A nanobody against a bacterial nucleotidyltransferase domain

The surface this nanobody covers, on a nucleotidyltransferase domain-containing protein from bacteria, is built from a helix, a neighbouring strand and nearby loops. The helix mixes basic and hydrophobic side chains, while the strand side carries aspartates. All structures and binding effects described here are predicted by computation, and none is measured.

Target sequence: MKPDSPTIAELVQRIVAVANPVRIILFGSAAREEMTPDSDLDVLVVVPEGQHRRRTAGKIYMNLIGFGTPVDVVVATEDDLQRYGDNFSLVYYPVLREGKEVYAAS

Starting nanobody: QVQLVESGGGLVQAGGSLRLSCAVSGRTSSIDDMGWFRQAPGKEREFVAGINWRDGSSYVADSAKGRFTISRDNAKNSVYLQMDSLKPEDTALYYCAAVRLTRGSSRYGLRAEYYWGQGTQVTVSS

Folding the sequences together gives this model.
């Protein structure tokens, strides 16, 4: 199953409202169009270098209260993706190969 | 293991101000962020303002920008919401919340655990 466009648009709006993302990338079952009713939305939020990953996740989760779908948030920098994107044991590997970009800052 | 008690609600005329307080106790070292939410009758609970527990940086919902300020007093383990220029549409039950981030189901991400107070009523008359 494919996540519906209004749900993804709302997710993006809630993230952008409290964070400063460069990109937002869906991955996991949502990106593979294999969602079930029990599926989480998995999202990678790429932020500028120097931003604190855990603190950014806290802001995002604060603004996801009431969203209605469980979301797993991973926050990374572009440097994280460059340094670790080819490590098959880390989350960046499937994200860079299967992920669907749903937001990019201009 | 984290307990939140709100106070400071009440009746105020439009254009007025209120300051809400949230006393935090228990395992406060496990908290990542604190925040204020509100729920008007017949509406879903909505985010108002948040603050990072460690560095004190704050962020506010668009509906509250320029009017509401969140702050923290480390010595008192308290979080405050200063509400200025109040409007009748600000009438709601206001909740203090704490967020603790834990490992998510995907093993790669983080999930939030939420702790809530019982709420304090704010009523703004026209």
């Amino acid at each position: 199953m494919k996540p519906d466009s209004p749900t993804i648009a709302e997710l993006v709006q809630r993230i952008v409202a409290v964070a400063n993302p460069v990109r937002i990338i869906l991955f996991g079952s949502a990106a593979r169009e294999e969602m079930t009713p029990d599926s989480d939305l998995d999202v990678l939020v790429v932020v500028p270098e120097g931003q604190h990953r855990r603190r950014t996740a806290g802001k995002i989760y604060m603004n996801l209260i009431g969203f209605g779908t469980p979301v797993d948030v991973v926050v990374a920098t572009e440097d994280d993706l460059q340094r670790y994107g080819d490590n098959f044991s880390l989350v960046y590997y499937p994200v860079l190969r299967e992920g669907k970009e749903v937001y990019a800052a201009s | 293991q984290v307990q939140l008690v709100e106070s400071g609600g009440g009746l105020v005329q439009a254009g007025g101000s209120l300051r809400l307080s949230c006393a935090v106790s228990g395992r406060t070292s496990s908290i990542d962020d604190m925040g204020w939410f509100r729920q008007a009758p017949g509406k879903e609970r909505e985010f108002v303002a948040g603050i990072n527990w460690r560095d004190g940086s704050s962020y506010v919902a668009d509906s509250a920008k320029g009017r509401f300020t969140i702050s923290r007093d480390n010595a008192k383990n308290s979080v405050y919401l200063q509400m200025d220029s109040l409007k009748p549409e600000d009438t709601a039950l206001y909740y203090c919340a704490a967020v603790r981030l834990t490992r998510g189901s995907s093993r790669y991400g983080l999930r939030a655990e939420y702790y809530w107070g019982q709420g304090t009523q704010v009523t703004v008359s026209s």

Numbering is sequential along each chain, with no antibody scheme applied. At the start, the binder's CDR1 and CDR2 face the target helix around R54, R55, G58 and M62. CDR3 reaches from that helix across to the target's D72 and V73, and the binder's framework residues F37 and W116 meet target I65. Each round makes replacements in the binder and is compared with the incumbent, the best design so far.

Round 1 combines D33R, D55Y and Y59F, and the modelled interface deteriorates sharply. No reliable binding arrangement emerges, so only the old contacts can be read. Binder D33 lies against target G58 and M62, binder D55 forms a salt bridge with target R55, and binder Y59 rests on target K59 and M62. Removing two acids and adding an arginine opposite a basic helix is plausibly unfavorable, but the three effects cannot be separated. The starting design stays.

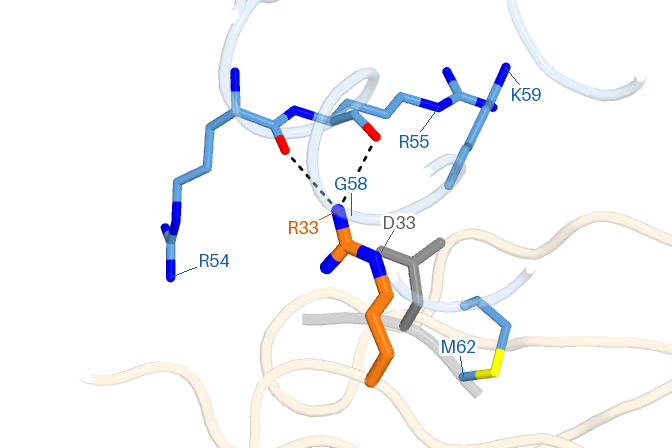
D33R is shown near target R54, R55, G58, K59 and M62, with the old side chain in gray, the new one in orange and target residues in blue. In every panel, a dashed line is a polar contact in that particular model; the discussion ignores those that don't recur across predictions.

Round 2 brings S105R and L110F into CDR3, and the pair is predicted to stabilize the complex. Where the serine offers a hydrogen bond to target D72, the arginine forms salt bridges with D40, D42 and D72, its long cationic side chain spanning the acidic cluster. The phenylalanine keeps the leucine's backbone hydrogen bonds to target Y61 and V73 and adds packing against R54 and A57. Binder F47 also gains contact with target N63, and binder S106 with target V91. Either replacement could contribute, and both enter the new incumbent.

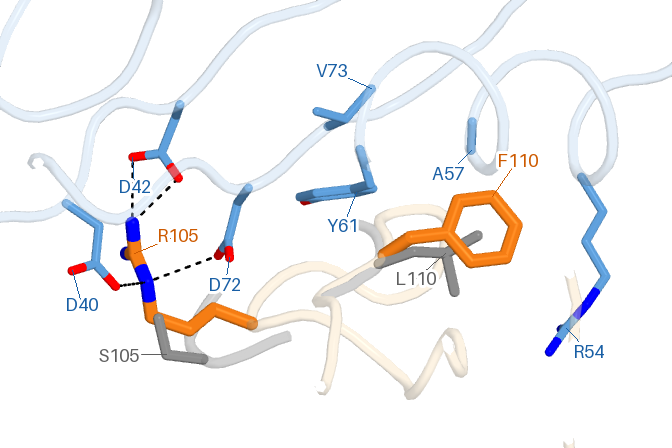
L110F and S105R are shown with target D40, D42, R54, A57, Y61, D72 and V73.

With D33N, R105S and R111G in round 3, the modelled interface deteriorates greatly. Serine 105 still hydrogen-bonds to target D72 but cannot replace the three salt bridges, and glycine 111 gives up those its arginine makes with target D40 and D72. Asparagine 33 stays beside target G58. Leaving the acidic cluster without either arginine is a likely cost, though no single replacement can be blamed.

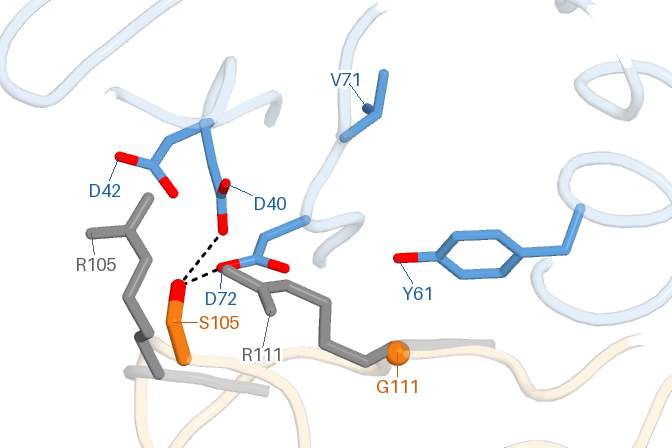
R105S and R111G are shown with target D40, D42, Y61, V71 and D72.

The round 4 replacements, Y59L and A112P, are predicted to destabilize the complex. In the incumbent, the CDR2 tyrosine covers target V18, K59 and M62, whereas leucine retains only V18. Proline 112 sits against target Y61 just as alanine does, so the visible loss is mainly at position 59. Neither is kept.

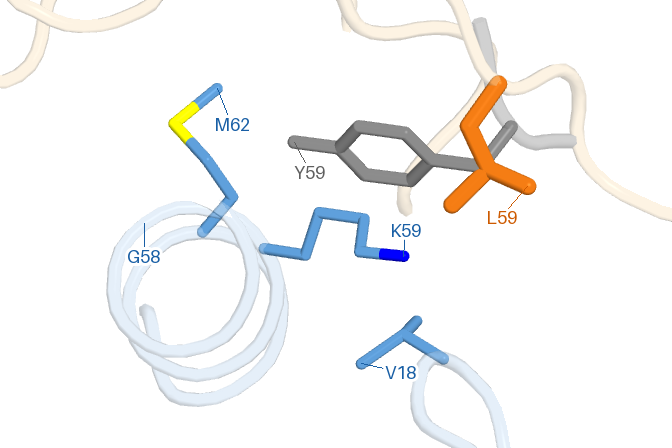
Y59L is shown with target V18, G58, K59 and M62.

Round 5 tries Y108G, and the modelled interface holds about level. In the incumbent this CDR3 tyrosine only grazes target V73, V74 and Y92. Glycine makes a backbone hydrogen bond with target V75, and binder R107 settles against target Y92. The ring may contribute little, or the new contacts may offset its loss. The incumbent stands.

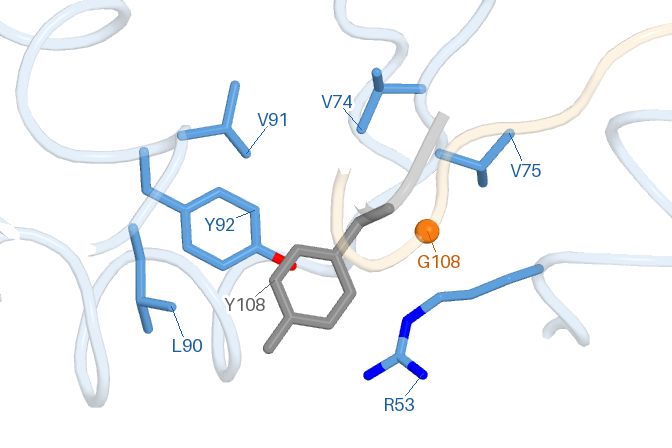
Y108G is shown with target R53, V74, V75, L90, V91 and Y92.

Round 6 pairs S106T with F110Y, with little change in predicted stability. Threonine 106 loses the serine's contact with target V91 and only brushes V74. Tyrosine 110 reproduces the phenylalanine's packing against target R54 and A57 and its backbone bonds to Y61 and V73, suggesting that the site has room for a hydroxyl. The pair is not adopted.

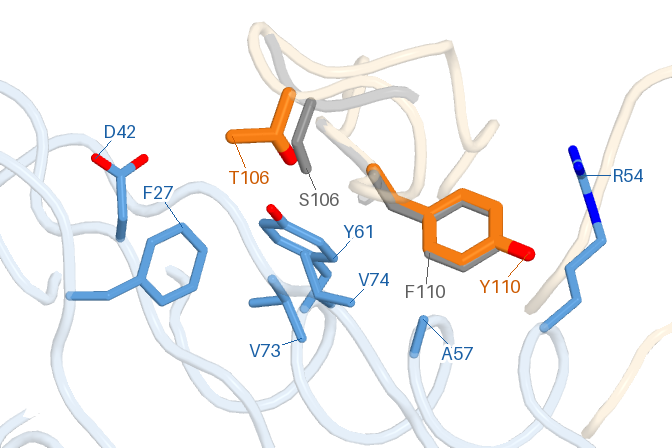
F110Y and S106T are shown with target F27, D42, R54, A57, Y61, V73 and V74.

Y108S, in round 7, leaves the modelled interface much as it is. The serine has only glancing contact with target V74, V91 and Y92, as loose as the tyrosine's. Together with the glycine result, this suggests that position 108 is peripheral and indifferent to a large drop in size. The tyrosine remains.

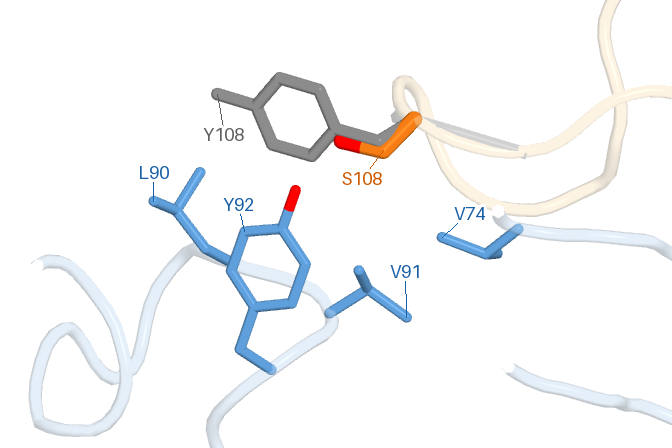
Y108S is shown with target V74, L90, V91 and Y92.

Round 8 makes Y59L alone, which is predicted to destabilize the complex. Again the leucine reaches target V18 but not K59 or M62, and binder F47 loses target N63. This replacement is therefore enough to cause a setback without the proline of round 4. A broad aromatic face probably covers the methionine and the aliphatic stem of the lysine in a way that a short, branched side chain cannot.

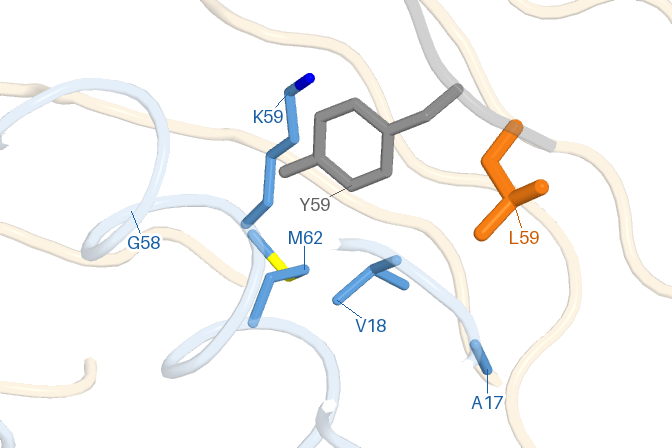
Y59L is shown with target A17, V18, G58, K59 and M62.

In round 9, D33S, Y59M and G109E go in together, and the modelled interface deteriorates. Serine 33 gains a hydrogen bond to the backbone of target G58 and contact with M62, but carries no charge. Methionine 59 keeps target V18 and K59 while losing M62. Glutamate 109, in place of a glycine with little contact, rests on target V74 but brings a negative charge close to D42 and D72. Repulsion and reduced helix coverage are both plausible causes, and the set is dropped.

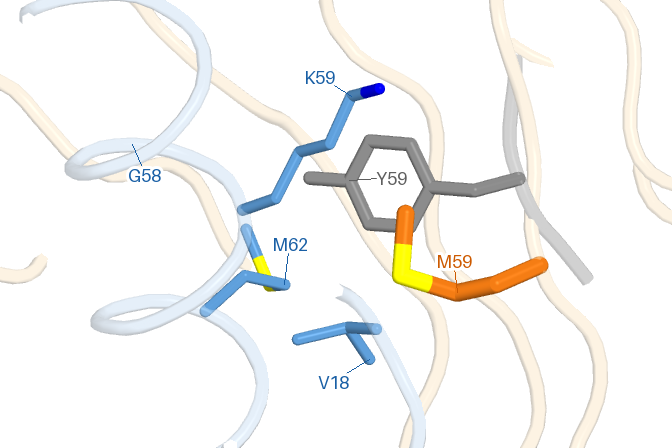
Y59M is shown with target V18, G58, K59 and M62.

R111W, the round 10 replacement, is predicted to destabilize the complex. The arginine's salt bridges to target D40 and D72 disappear, and the tryptophan only skims Y61 and D72. The effect spreads, as binder R105 also loses its bridges to target D42 and D72. The bulky indole may unsettle the loop that presents R105, so the result need not reflect the missing charge at 111 alone.

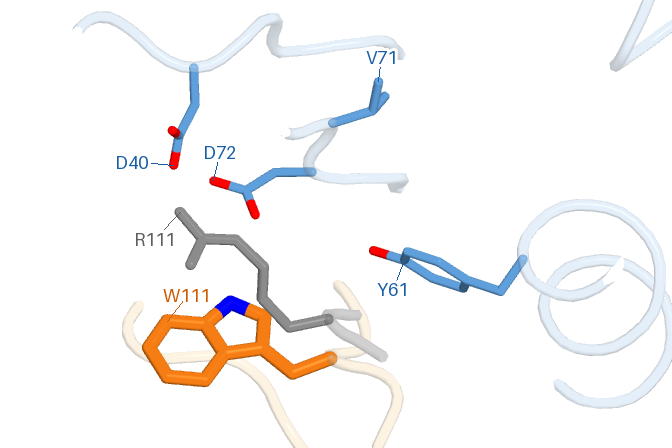
R111W is shown with target D40, Y61, V71 and D72.

Round 11 tests D33N by itself, and the modelled interface deteriorates. The asparagine keeps target G58 and adds M62, while binder F47 loses its contact with M62. These small shifts do not clearly explain the result. Since the two side chains are nearly the same shape, a reasonable inference is that the negative charge helps near the basic helix even without a direct salt bridge. D33 stays.

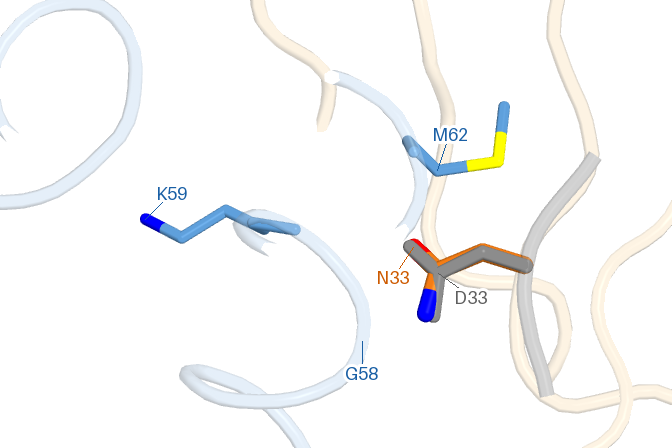
D33N is shown with target G58, K59 and M62.

Round 12 combines Y59S, F110E and R111Y, and is predicted to destabilize the complex severely. The model cannot place this binder with any certainty. The replacements remove the ring that covers target V18, K59 and M62, swap the ring against target R54 and A57 for an acid, and take an arginine away from target D40 and D72. Their individual shares are unknown.

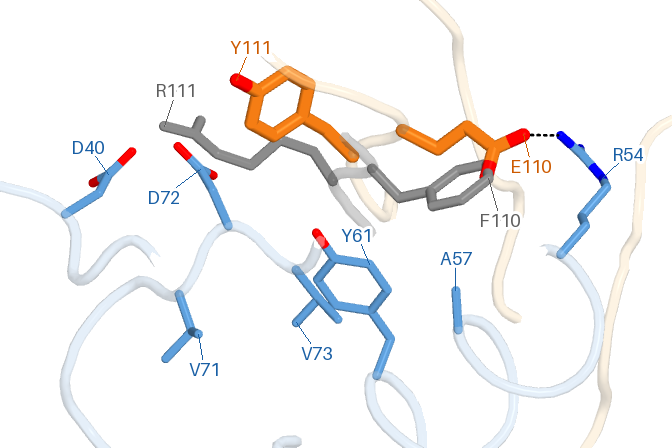
F110E and R111Y are shown with target D40, R54, A57, Y61, V71, D72 and V73.

After D55N in round 13, predicted stability is about the same. The CDR2 aspartate's salt bridge to target R55 gives way to a faint contact, while binder N52 moves against that arginine. The bridge appears dispensable, perhaps because water competes for it or because N52 compensates. The incumbent is unchanged.

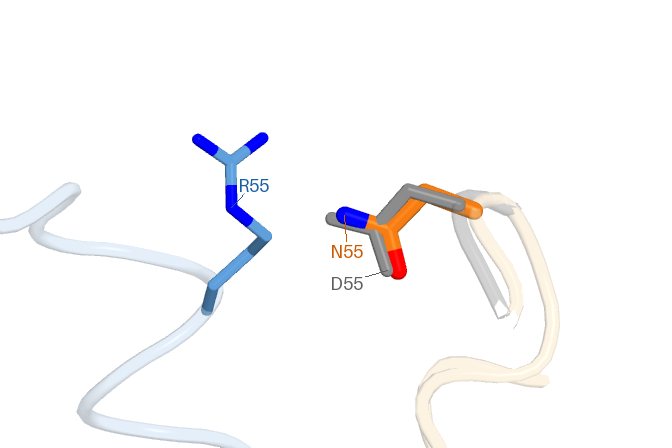
D55N is shown with target R55.

Round 14 introduces L101E, and the modelled interface deteriorates drastically, with no dependable placement of the binder. The CDR3 leucine normally nestles among target R54, A57, G58 and Y61 and makes a backbone hydrogen bond to R54. Glycine and alanine leave a shallow hollow on the helix, and burying a carboxylate there is probably costly despite the arginine nearby.

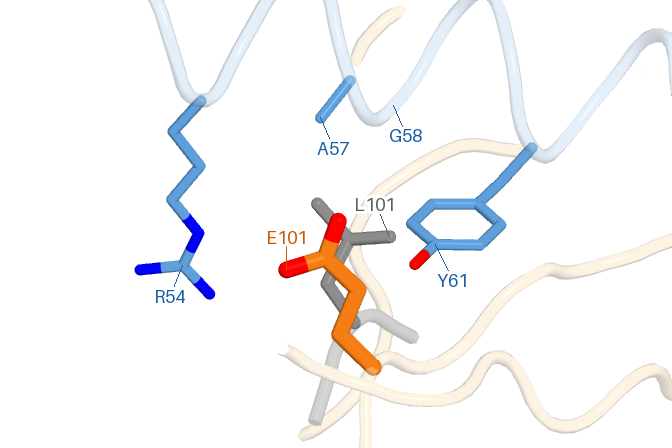
L101E is shown with target R54, A57, G58 and Y61.

L101T follows in round 15 and is predicted to destabilize the complex heavily. Once more there is no trustworthy bound model to inspect. Threonine is uncharged, so charge alone cannot account for both results at this position. The hollow between target R54 and Y61 seems to need the reach and nonpolar bulk of leucine, which is retained.

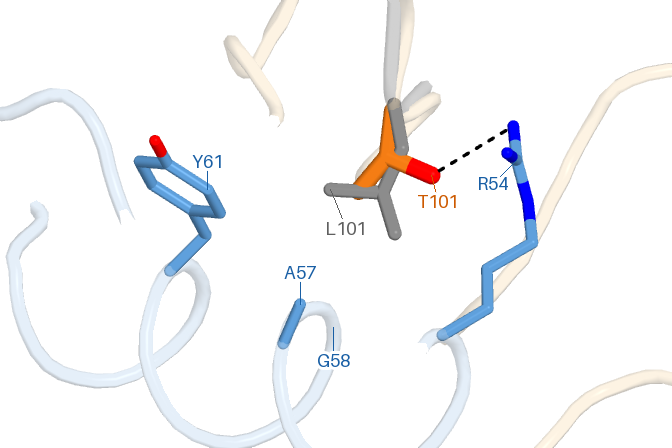
L101T is shown with target R54, A57, G58 and Y61.

Round 16 makes D55E, F110Y and R111G, and the modelled interface improves. Glutamate 55 preserves the salt bridge to target R55, and tyrosine 110 preserves the packing and backbone bonds of the phenylalanine. Glycine 111 surrenders the bridges to target D40 and D72 and scarcely meets Y61. The contacts do not explain the gain. Unlike in round 3, however, binder R105 is still present, and one arginine may be enough for the acidic cluster, with glycine perhaps easing the loop where tryptophan disturbs it. All three replacements pass into the incumbent, with none individually credited.

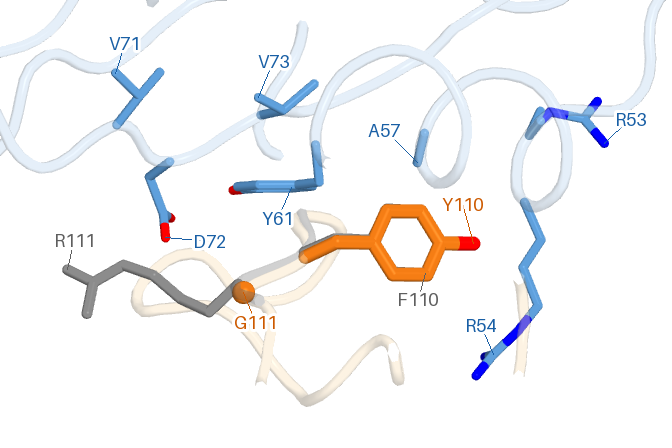
F110Y and R111G are shown with target R53, R54, A57, Y61, V71, D72 and V73.

D32A, in round 17, is predicted to destabilize the complex by a wide margin. The CDR1 aspartate forms a salt bridge with target R54, whereas alanine only just reaches G58, and binder F47 loses target N63. This bridge appears far more important than the one to R55, possibly because it holds the arginine against which binder L101 and Y110 also lie. The aspartate is kept.

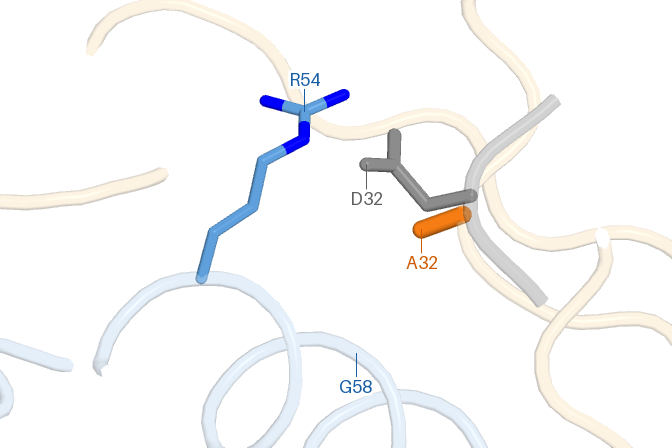
D32A is shown with target R54 and G58.

With Y114V in round 18, the modelled interface improves. The CDR3 tyrosine hydrogen-bonds to the backbone of target Y61 and lies against Y61 and I65, while valine keeps only I65. Fewer contacts offer no direct explanation, although a compact hydrophobic residue may fit beside the isoleucine with less strain. The replacement is carried forward.

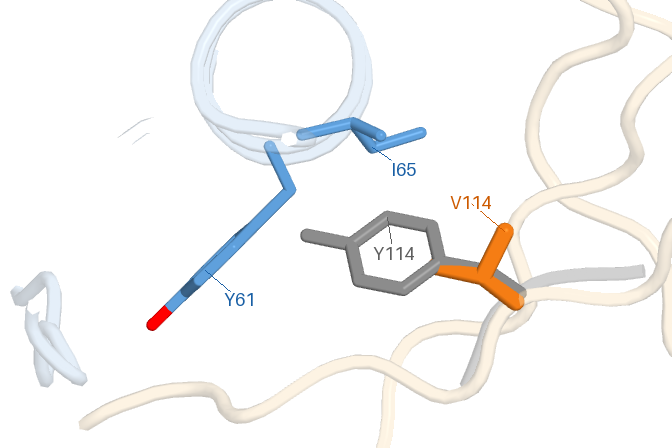
Y114V is shown with target Y61 and I65.

The round 18 design is the best overall, and its confidently modelled interface is greatly improved over the start. Its net replacements are D55E, S105R, L110Y, R111G and Y114V.

Final nanobody: QVQLVESGGGLVQAGGSLRLSCAVSGRTSSIDDMGWFRQAPGKEREFVAGINWREGSSYVADSAKGRFTISRDNAKNSVYLQMDSLKPEDTALYYCAAVRLTRGRSRYGYGAEVYWGQGTQVTVSS

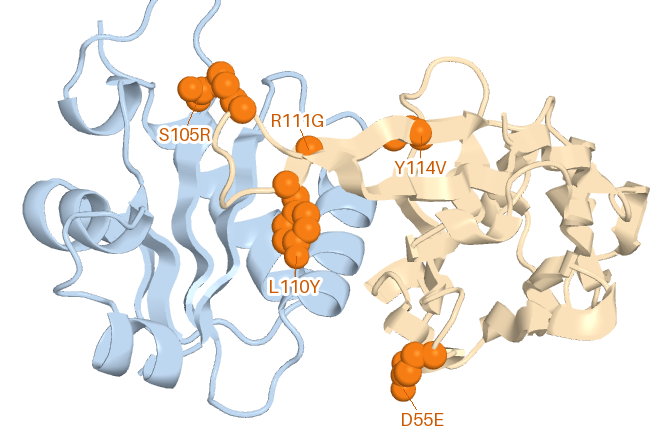
The whole final complex is shown with the target in pale blue, the binder in pale orange and the side chains that differ from the start as orange spheres.

Against this target, the predictions favor a binder that covers the helix with hydrophobic side chains and complements the charges on either side. The clearest needs are leucine at binder position 101 for the hollow at target A57 and G58, and aspartate at 32 for target R54. Aspartate at 33 is preferred to its amide, and tyrosine at 59 to leucine for covering target V18, K59 and M62. The favored designs also place an aromatic residue at 110, with its backbone bonded to target Y61 and V73, and arginine at 105 facing target D40, D42 and D72, although these two gains are never separated. Valine suits 114, beside target I65 and the binder's framework contacts from F37 and W116.

Positions 55 and 108 appear tolerant, and 111 can be glycine while R105 is present. The predictions argue against polar or charged residues at 101, loss of the CDR1 acids, smaller side chains at 59 and tryptophan at 111. More tentatively, because the evidence comes from combined replacements, they disfavor adding an acid beside the target's aspartate cluster or leaving that cluster with no arginine partner.